# Designing a minibinder against HtpX

An arginine stands on a strand of the heat-shock protein HtpX from Corynebacterium yudongzhengii, offering a binder both a charged tip to pair with and a long stem to rest against. A 66-residue helical minibinder is modelled over this site.

Target sequence: MRDEERSNRRRKILFVCEHNTGRSQIASVIARHHAEDRALIRSVGPDPQPIGNAEIVNQLNERGYDTSLVYPKELTSRTIYESDYVVLIGGDELDGFRDNAAEEWHIDDPETMDADGVSKVIDDIDARVRNLLEQEGVLD

Starting binder: QEFSEEEFFWEVENIYYKLTKEFGVNFNDLLLKFLENPELAKEFKKDKEKVEKKMRKLYEEELKKQ

The arginine is the target's Arg42, and the binder's first helix lies across it. Each step mutates the incumbent, meaning the best design so far. Mutated residues always belong to the binder, and the partners they touch belong to the target. Every structure here is predicted, and every outcome comes from scoring its interface, not from measurement.

1. Problem: On helix 1, Glu7 forms a salt bridge with the target's Lys12, while Glu11 pairs with Arg10 and hydrogen-bonds to Ser7. Loop residue Asn26 rests against Ser68. What do E7R, E11N and N26S do? Solution: The variant scores far below the starting design, which stays. It has no reliable placement, possibly because two salt bridges are lost and a positive charge now faces Lys12.

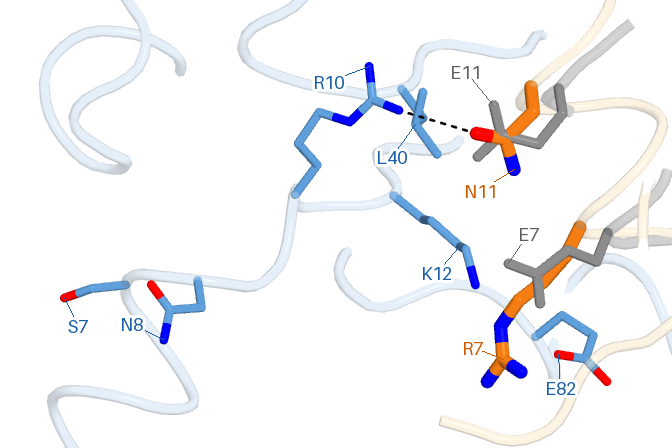
E7R and E11N near target Arg10 and Lys12, with old side chains gray, new ones orange and target residues blue. Only one of the repeated predictions is pictured each time, with dashes for its possible hydrogen bonds; the text counts only contacts that most of the models share.

2. Problem: Also on helix 1, Glu6 pairs with Arg42 and touches Arg78, Thr79 and Glu82. Trp10 covers Lys12 through Leu14 and Leu40 through Arg42, while Glu13 contacts Arg42, Leu69 and Tyr71. How do E6Y, W10V and E13M fare? Solution: They are predicted to be severely damaging and are discarded. No trustworthy complex emerges. Removing both of Arg42's acidic partners along with a broad ring is a plausible cause.

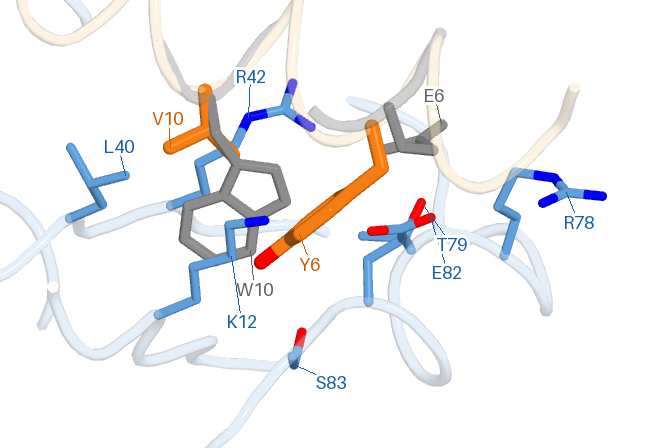
W10V and E6Y, overlaid on the earlier pose, near target Lys12, Leu40, Arg42 and Thr79.

3. Problem: Glu13 forms a salt bridge with Arg42, Leu31 on helix 2 leans on Leu69 and Tyr71, and Glu49 on helix 4 sits near the like-charged Glu4. What follows from E13R, L31T and E49N? Solution: The calculation strongly disfavors the set, so the incumbent remains. The binder's position becomes uncertain. Repulsion from Arg42 and poorer hydrophobic packing could both contribute.

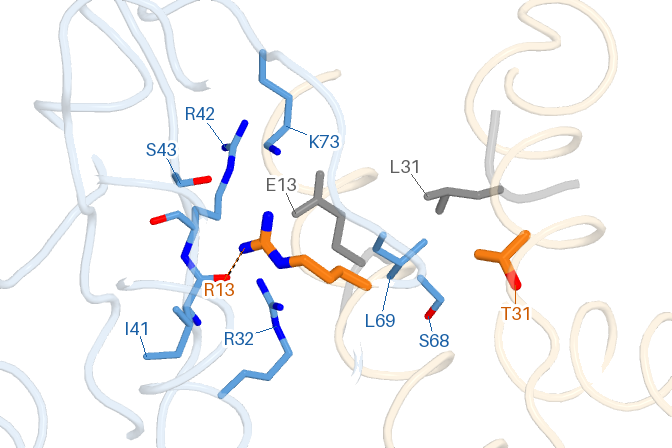
E13R and L31T with target Arg42, Ser68 and Leu69.

4. Problem: Glu13, the partner of Arg42, now changes alongside Asn26, which touches Ser68, and Glu49, which neighbors Glu4. Where do E13R, N26D and E49Q land? Solution: They score far below the incumbent and are dropped. Again the model cannot settle on a complex. Binder Leu31 is intact here, so suspicion shifts toward the shared E13R, though the step does not isolate it.

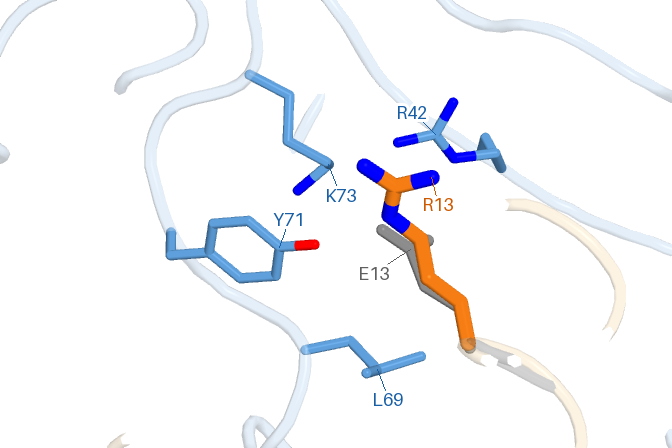
E13R, overlaid on the earlier pose, among target Arg42, Leu69, Tyr71 and Lys73.

5. Problem: Glu13 pairs with Arg42, its helix neighbor Asn14 hydrogen-bonds to Asp37 and touches Leu40, and Glu49 lies near Glu4. What about E13Q, N14G and E49K? Solution: This trio is heavily disfavored by the calculation and is not kept. With no dependable structure to inspect, the likely explanations are that glutamine cannot form a salt bridge and that glycine loosens the helix.

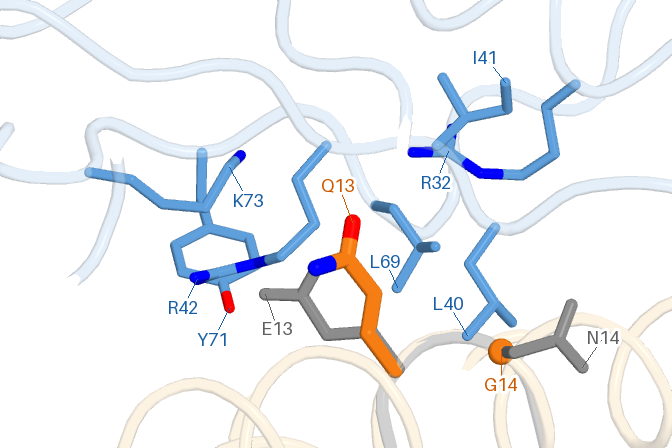
E13Q and N14G, overlaid on the earlier pose, near target Leu40, Arg42 and Tyr71.

6. Problem: Glu6 bridges to Arg42, hydrogen-bonds to Thr79 and lies against Arg78 and Glu82. What does reversing its charge with E6K do? Solution: The mutation is predicted to be tolerated, scoring about level with the incumbent, which stays. Lys6 only grazes Glu82. That target glutamate loses its hydrogen bond to binder Ser4 but gains one from binder Trp10, which also reaches the target's Ser83. These gains may offset the losses.

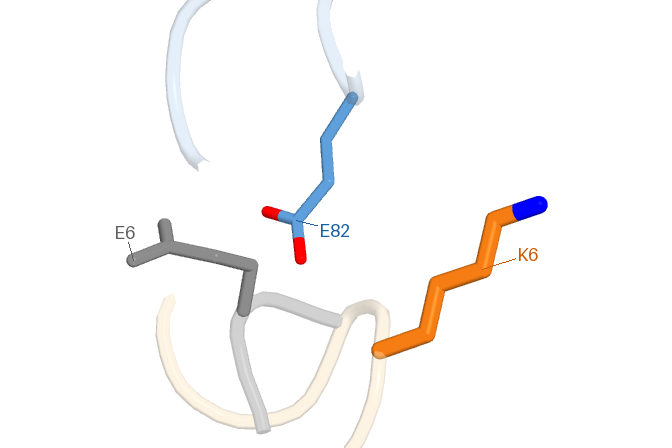
E6K beside target Glu82, with the old binder overlaid on the new pose.

7. Problem: Leu31 on helix 2 nestles against Leu69 and Tyr71 in a target loop. How does L31F compare? Solution: It scores far below the incumbent and is set aside. The binder can no longer be placed with confidence. Both side chains are hydrophobic, which suggests that the larger, rigid ring does not fit.

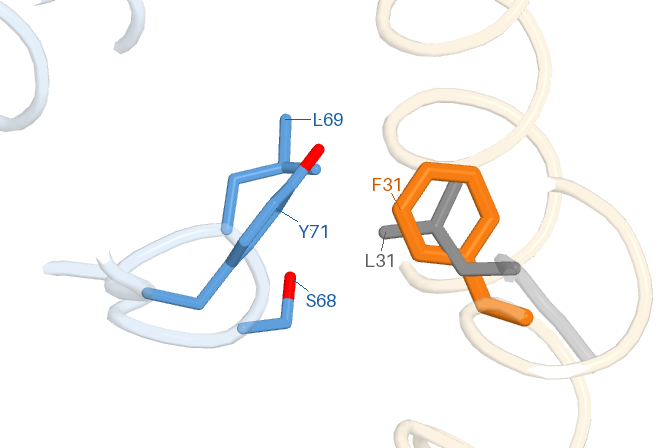
L31F with target Ser68, Leu69 and Tyr71.

8. Problem: Trp10 spans the target's strands, Thr20 on helix 1 hydrogen-bonds to Asp66 and Ser68, and Lys48 on helix 4 hydrogen-bonds to Asn8. What comes of W10F, T20V and K48L? Solution: The calculation disfavors them, and the starting design holds. Phe10 keeps Lys12 and Leu40 through Arg42 but misses Ile13 and Leu14. Val20 retains only packing against Ser68, and Leu48 finds no lasting partner. Together these losses seem to outweigh a new salt bridge from binder Glu7 to target Arg9.

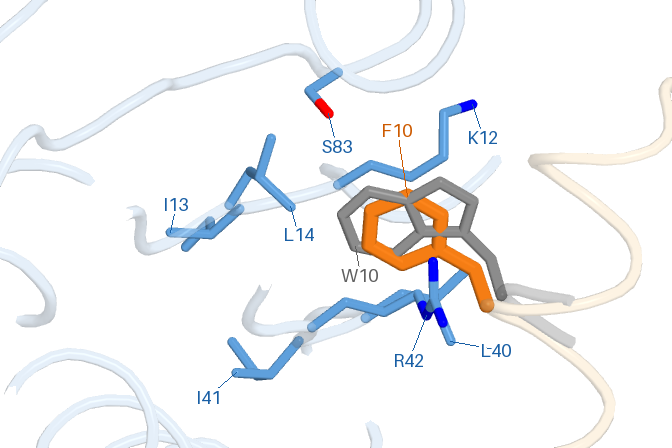
W10F over target Lys12, Ile13, Leu14, Leu40, Ile41 and Arg42.

9. Problem: Phe9 on helix 1 only brushes Arg42, while Thr20 hydrogen-bonds to Asp66 and Ser68. What is the effect of F9I with T20V? Solution: The pair scores above the starting design, giving a new incumbent. Ile9 now sits against Arg42, and Val20 still touches Ser68 without the hydrogen bonds. Closer packing on the arginine may explain the gain, but neither mutation is tested alone.

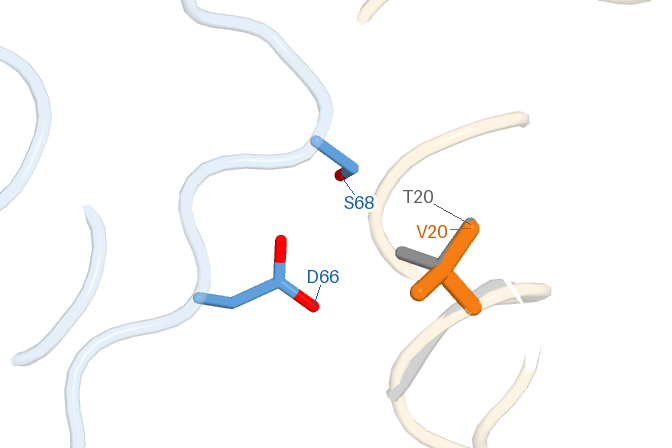
T20V beside target Asp66 and Ser68.

10. Problem: Midway along helix 1, Glu13 pairs with Arg42, rests on Leu69 and hydrogen-bonds to Tyr71. What happens with E13S alone? Solution: It is predicted to be highly damaging, so Glu13 stays. No convincing arrangement is found, probably because serine lacks both the charge for Arg42 and the reach for Tyr71.

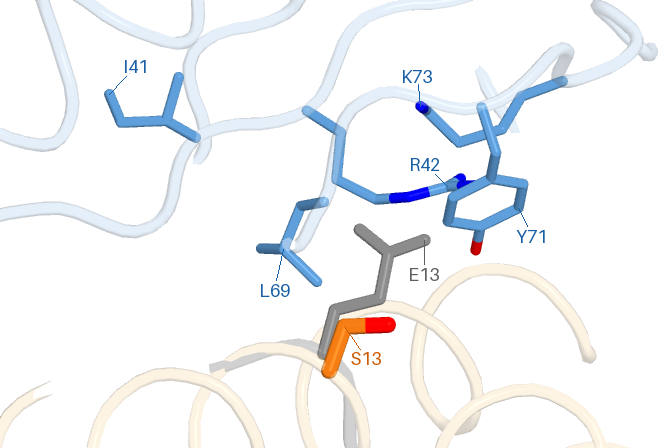
E13S, overlaid on the earlier pose, near target Arg42, Leu69 and Tyr71.

11. Problem: E13R puts a long, positive side chain where Glu13 meets Arg42, Leu69 and Tyr71. How does it do by itself? Solution: The calculation strongly disfavors it, leaving the incumbent in place. The modelled complex is unreliable. Length evidently cannot substitute for the acid, and this mutation may have been enough to cause the drops in steps 3 and 4.

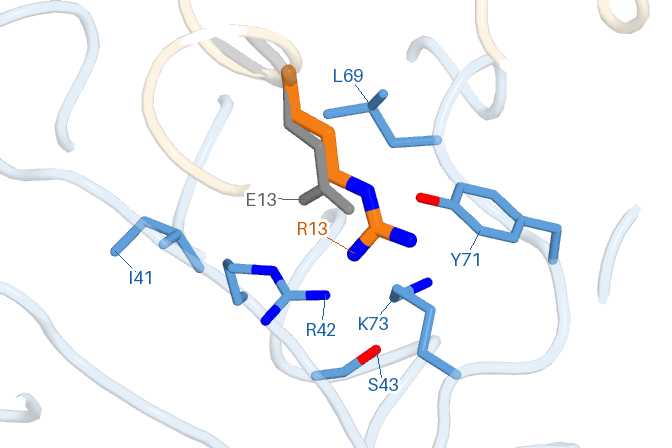
E13R, overlaid on the earlier pose, near target Arg42, Ser43, Leu69 and Tyr71.

12. Problem: In the incumbent, Asn14 on helix 1 touches Leu40 but no longer shows its original hydrogen bond to Asp37. What does N14H bring? Solution: It is predicted to be advantageous and is carried forward. His14 keeps Leu40 and hydrogen-bonds to both Arg10 and Asp37. A ring that can both donate and accept hydrogen bonds appears well suited to these oppositely charged loop residues.

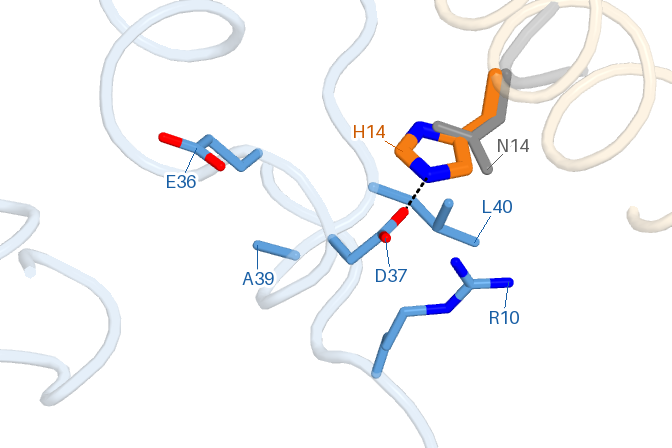
N14H with target Arg10, Asp37 and Leu40.

13. Problem: Glu11 on helix 1 holds a salt bridge with Arg10. What is the result of E11Y? Solution: The variant scores below the incumbent, so Glu11 is retained. Tyr11 makes no consistent contact with the target, which suggests that a charge pair is given up for nothing in return.

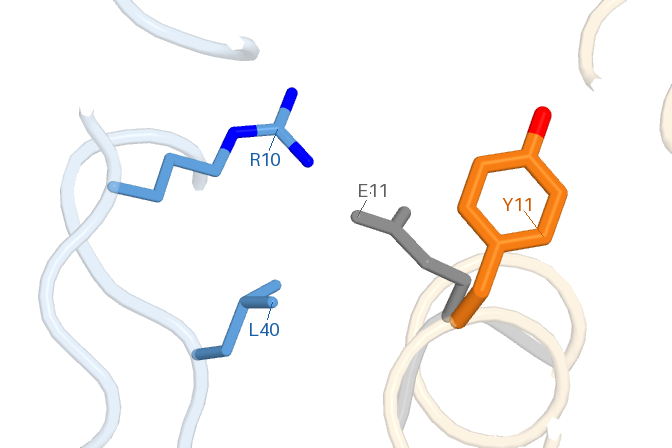
E11Y near target Arg10 and Leu40.

14. Problem: Trp10 covers the strands around Lys12 and Leu40, while Asn28 and Leu32 on helix 2 have no regular partners. How do W10F, N28Q and L32F perform? Solution: The calculation favors the variant, and it becomes the incumbent. Phe32 lies against Tyr71, Gln28 skims Ser68, Val70 and Tyr71, and binder Glu11 gains contact with Leu40. Phe10 again gives up Ile13 and Leu14. Since W10F also appears in the disfavored step 8, the new helix 2 contacts are a tempting explanation, but the credit cannot be divided.

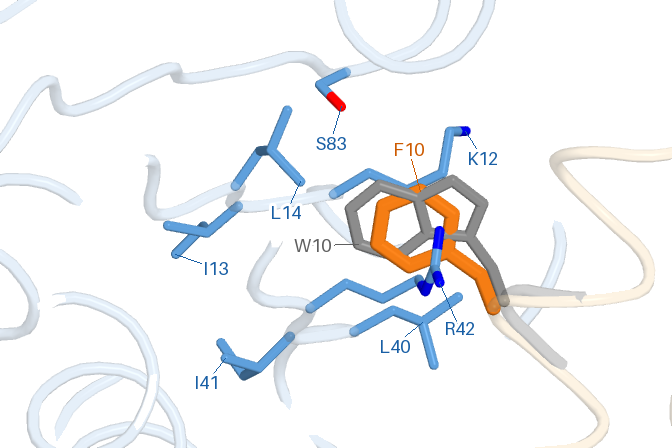
W10F against target Lys12, Ile13, Leu14, Leu40, Ile41 and Arg42.

15. Problem: On helix 1, Glu6 contacts Arg42, Thr79 and Glu82, Phe10 covers Lys12 and Leu40 through Arg42, and Tyr16 lightly meets Ser68 and Leu69. What do E6K, F10D and Y16Q yield? Solution: They score far below the incumbent and are rejected. The prediction offers no firm placement. E6K was tolerated in the starting design, so the likelier cause is aspartate replacing a packed ring, although Y16Q may contribute.

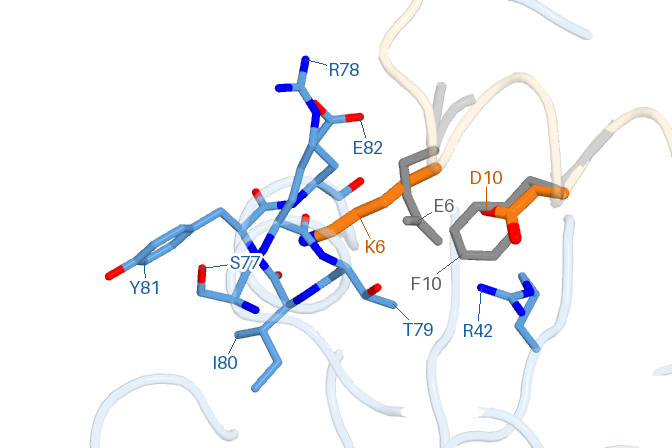
F10D and E6K, overlaid on the earlier pose, near target Arg42, Thr79 and Glu82.

16. Problem: Phe3 in the opening loop has no stable target contact, Phe10 sits between Lys12 and Arg42, and Glu11 meets Arg10 and Leu40. What about F3L, F10R and E11D? Solution: The combination is predicted to be very damaging, and the incumbent stands. No binding mode is clear. Arginine may be repelled by the basic residues around it, and the shorter aspartate may fall short of the target's Arg10.

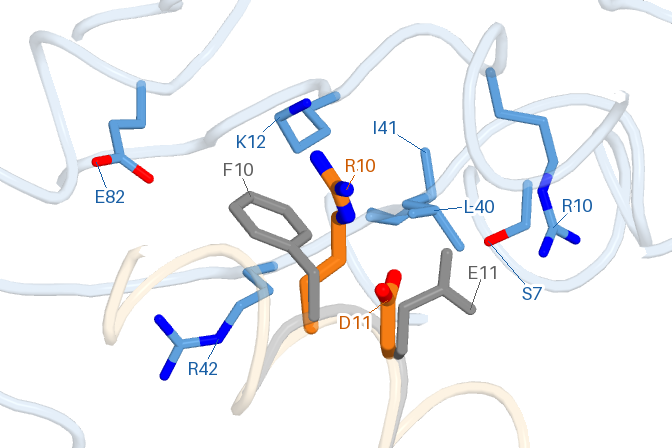
F10R and E11D, overlaid on the earlier pose, near target Arg10, Lys12, Leu40 and Arg42.

The best design comes from step 14. It carries F9I, W10F, N14H, T20V, N28Q and L32F, scores far above the start and has a confidently predicted interface.

Final binder: QEFSEEEFIFEVEHIYYKLVKEFGVNFQDLLFKFLENPELAKEFKKDKEKVEKKMRKLYEEELKKQ

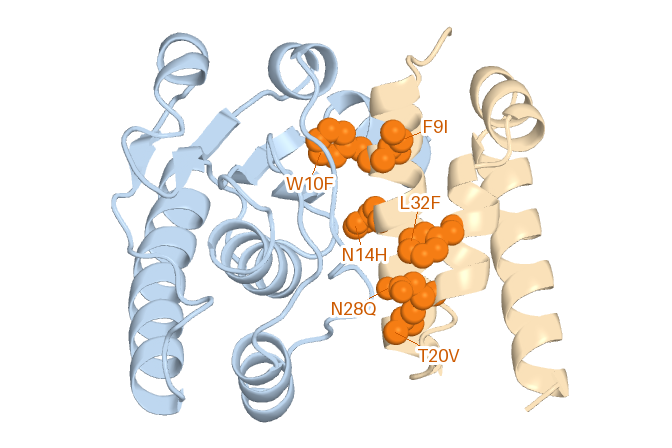
The final complex, with the target pale blue, the binder pale orange and side chains that differ from the start as orange spheres.

Against HtpX, the predictions favor a helix that meets the target's basic residues with glutamates. The clearest case is binder Glu13, which engages target Arg42 and Tyr71: every variant that replaces it scores far lower. Binder Glu11 is also worth keeping opposite target Arg10. Binder Glu7 pairs with target Lys12 but is never tested alone, while position 6 tolerates lysine in the starting design.

Around those charges, the calculation favors an aromatic ring at binder position 10, over the target's strands, and histidine at 14, between target Arg10 and Asp37. Leucine suits position 31, against target Leu69 and Tyr71. Binder Ile9 and Phe32 add packing on target Arg42 and Tyr71 respectively, though each is supported only in combination. The predictions argue against losing the acid at 13, placing tyrosine at 11 or enlarging 31 to phenylalanine and, less directly, against small or charged side chains at 10.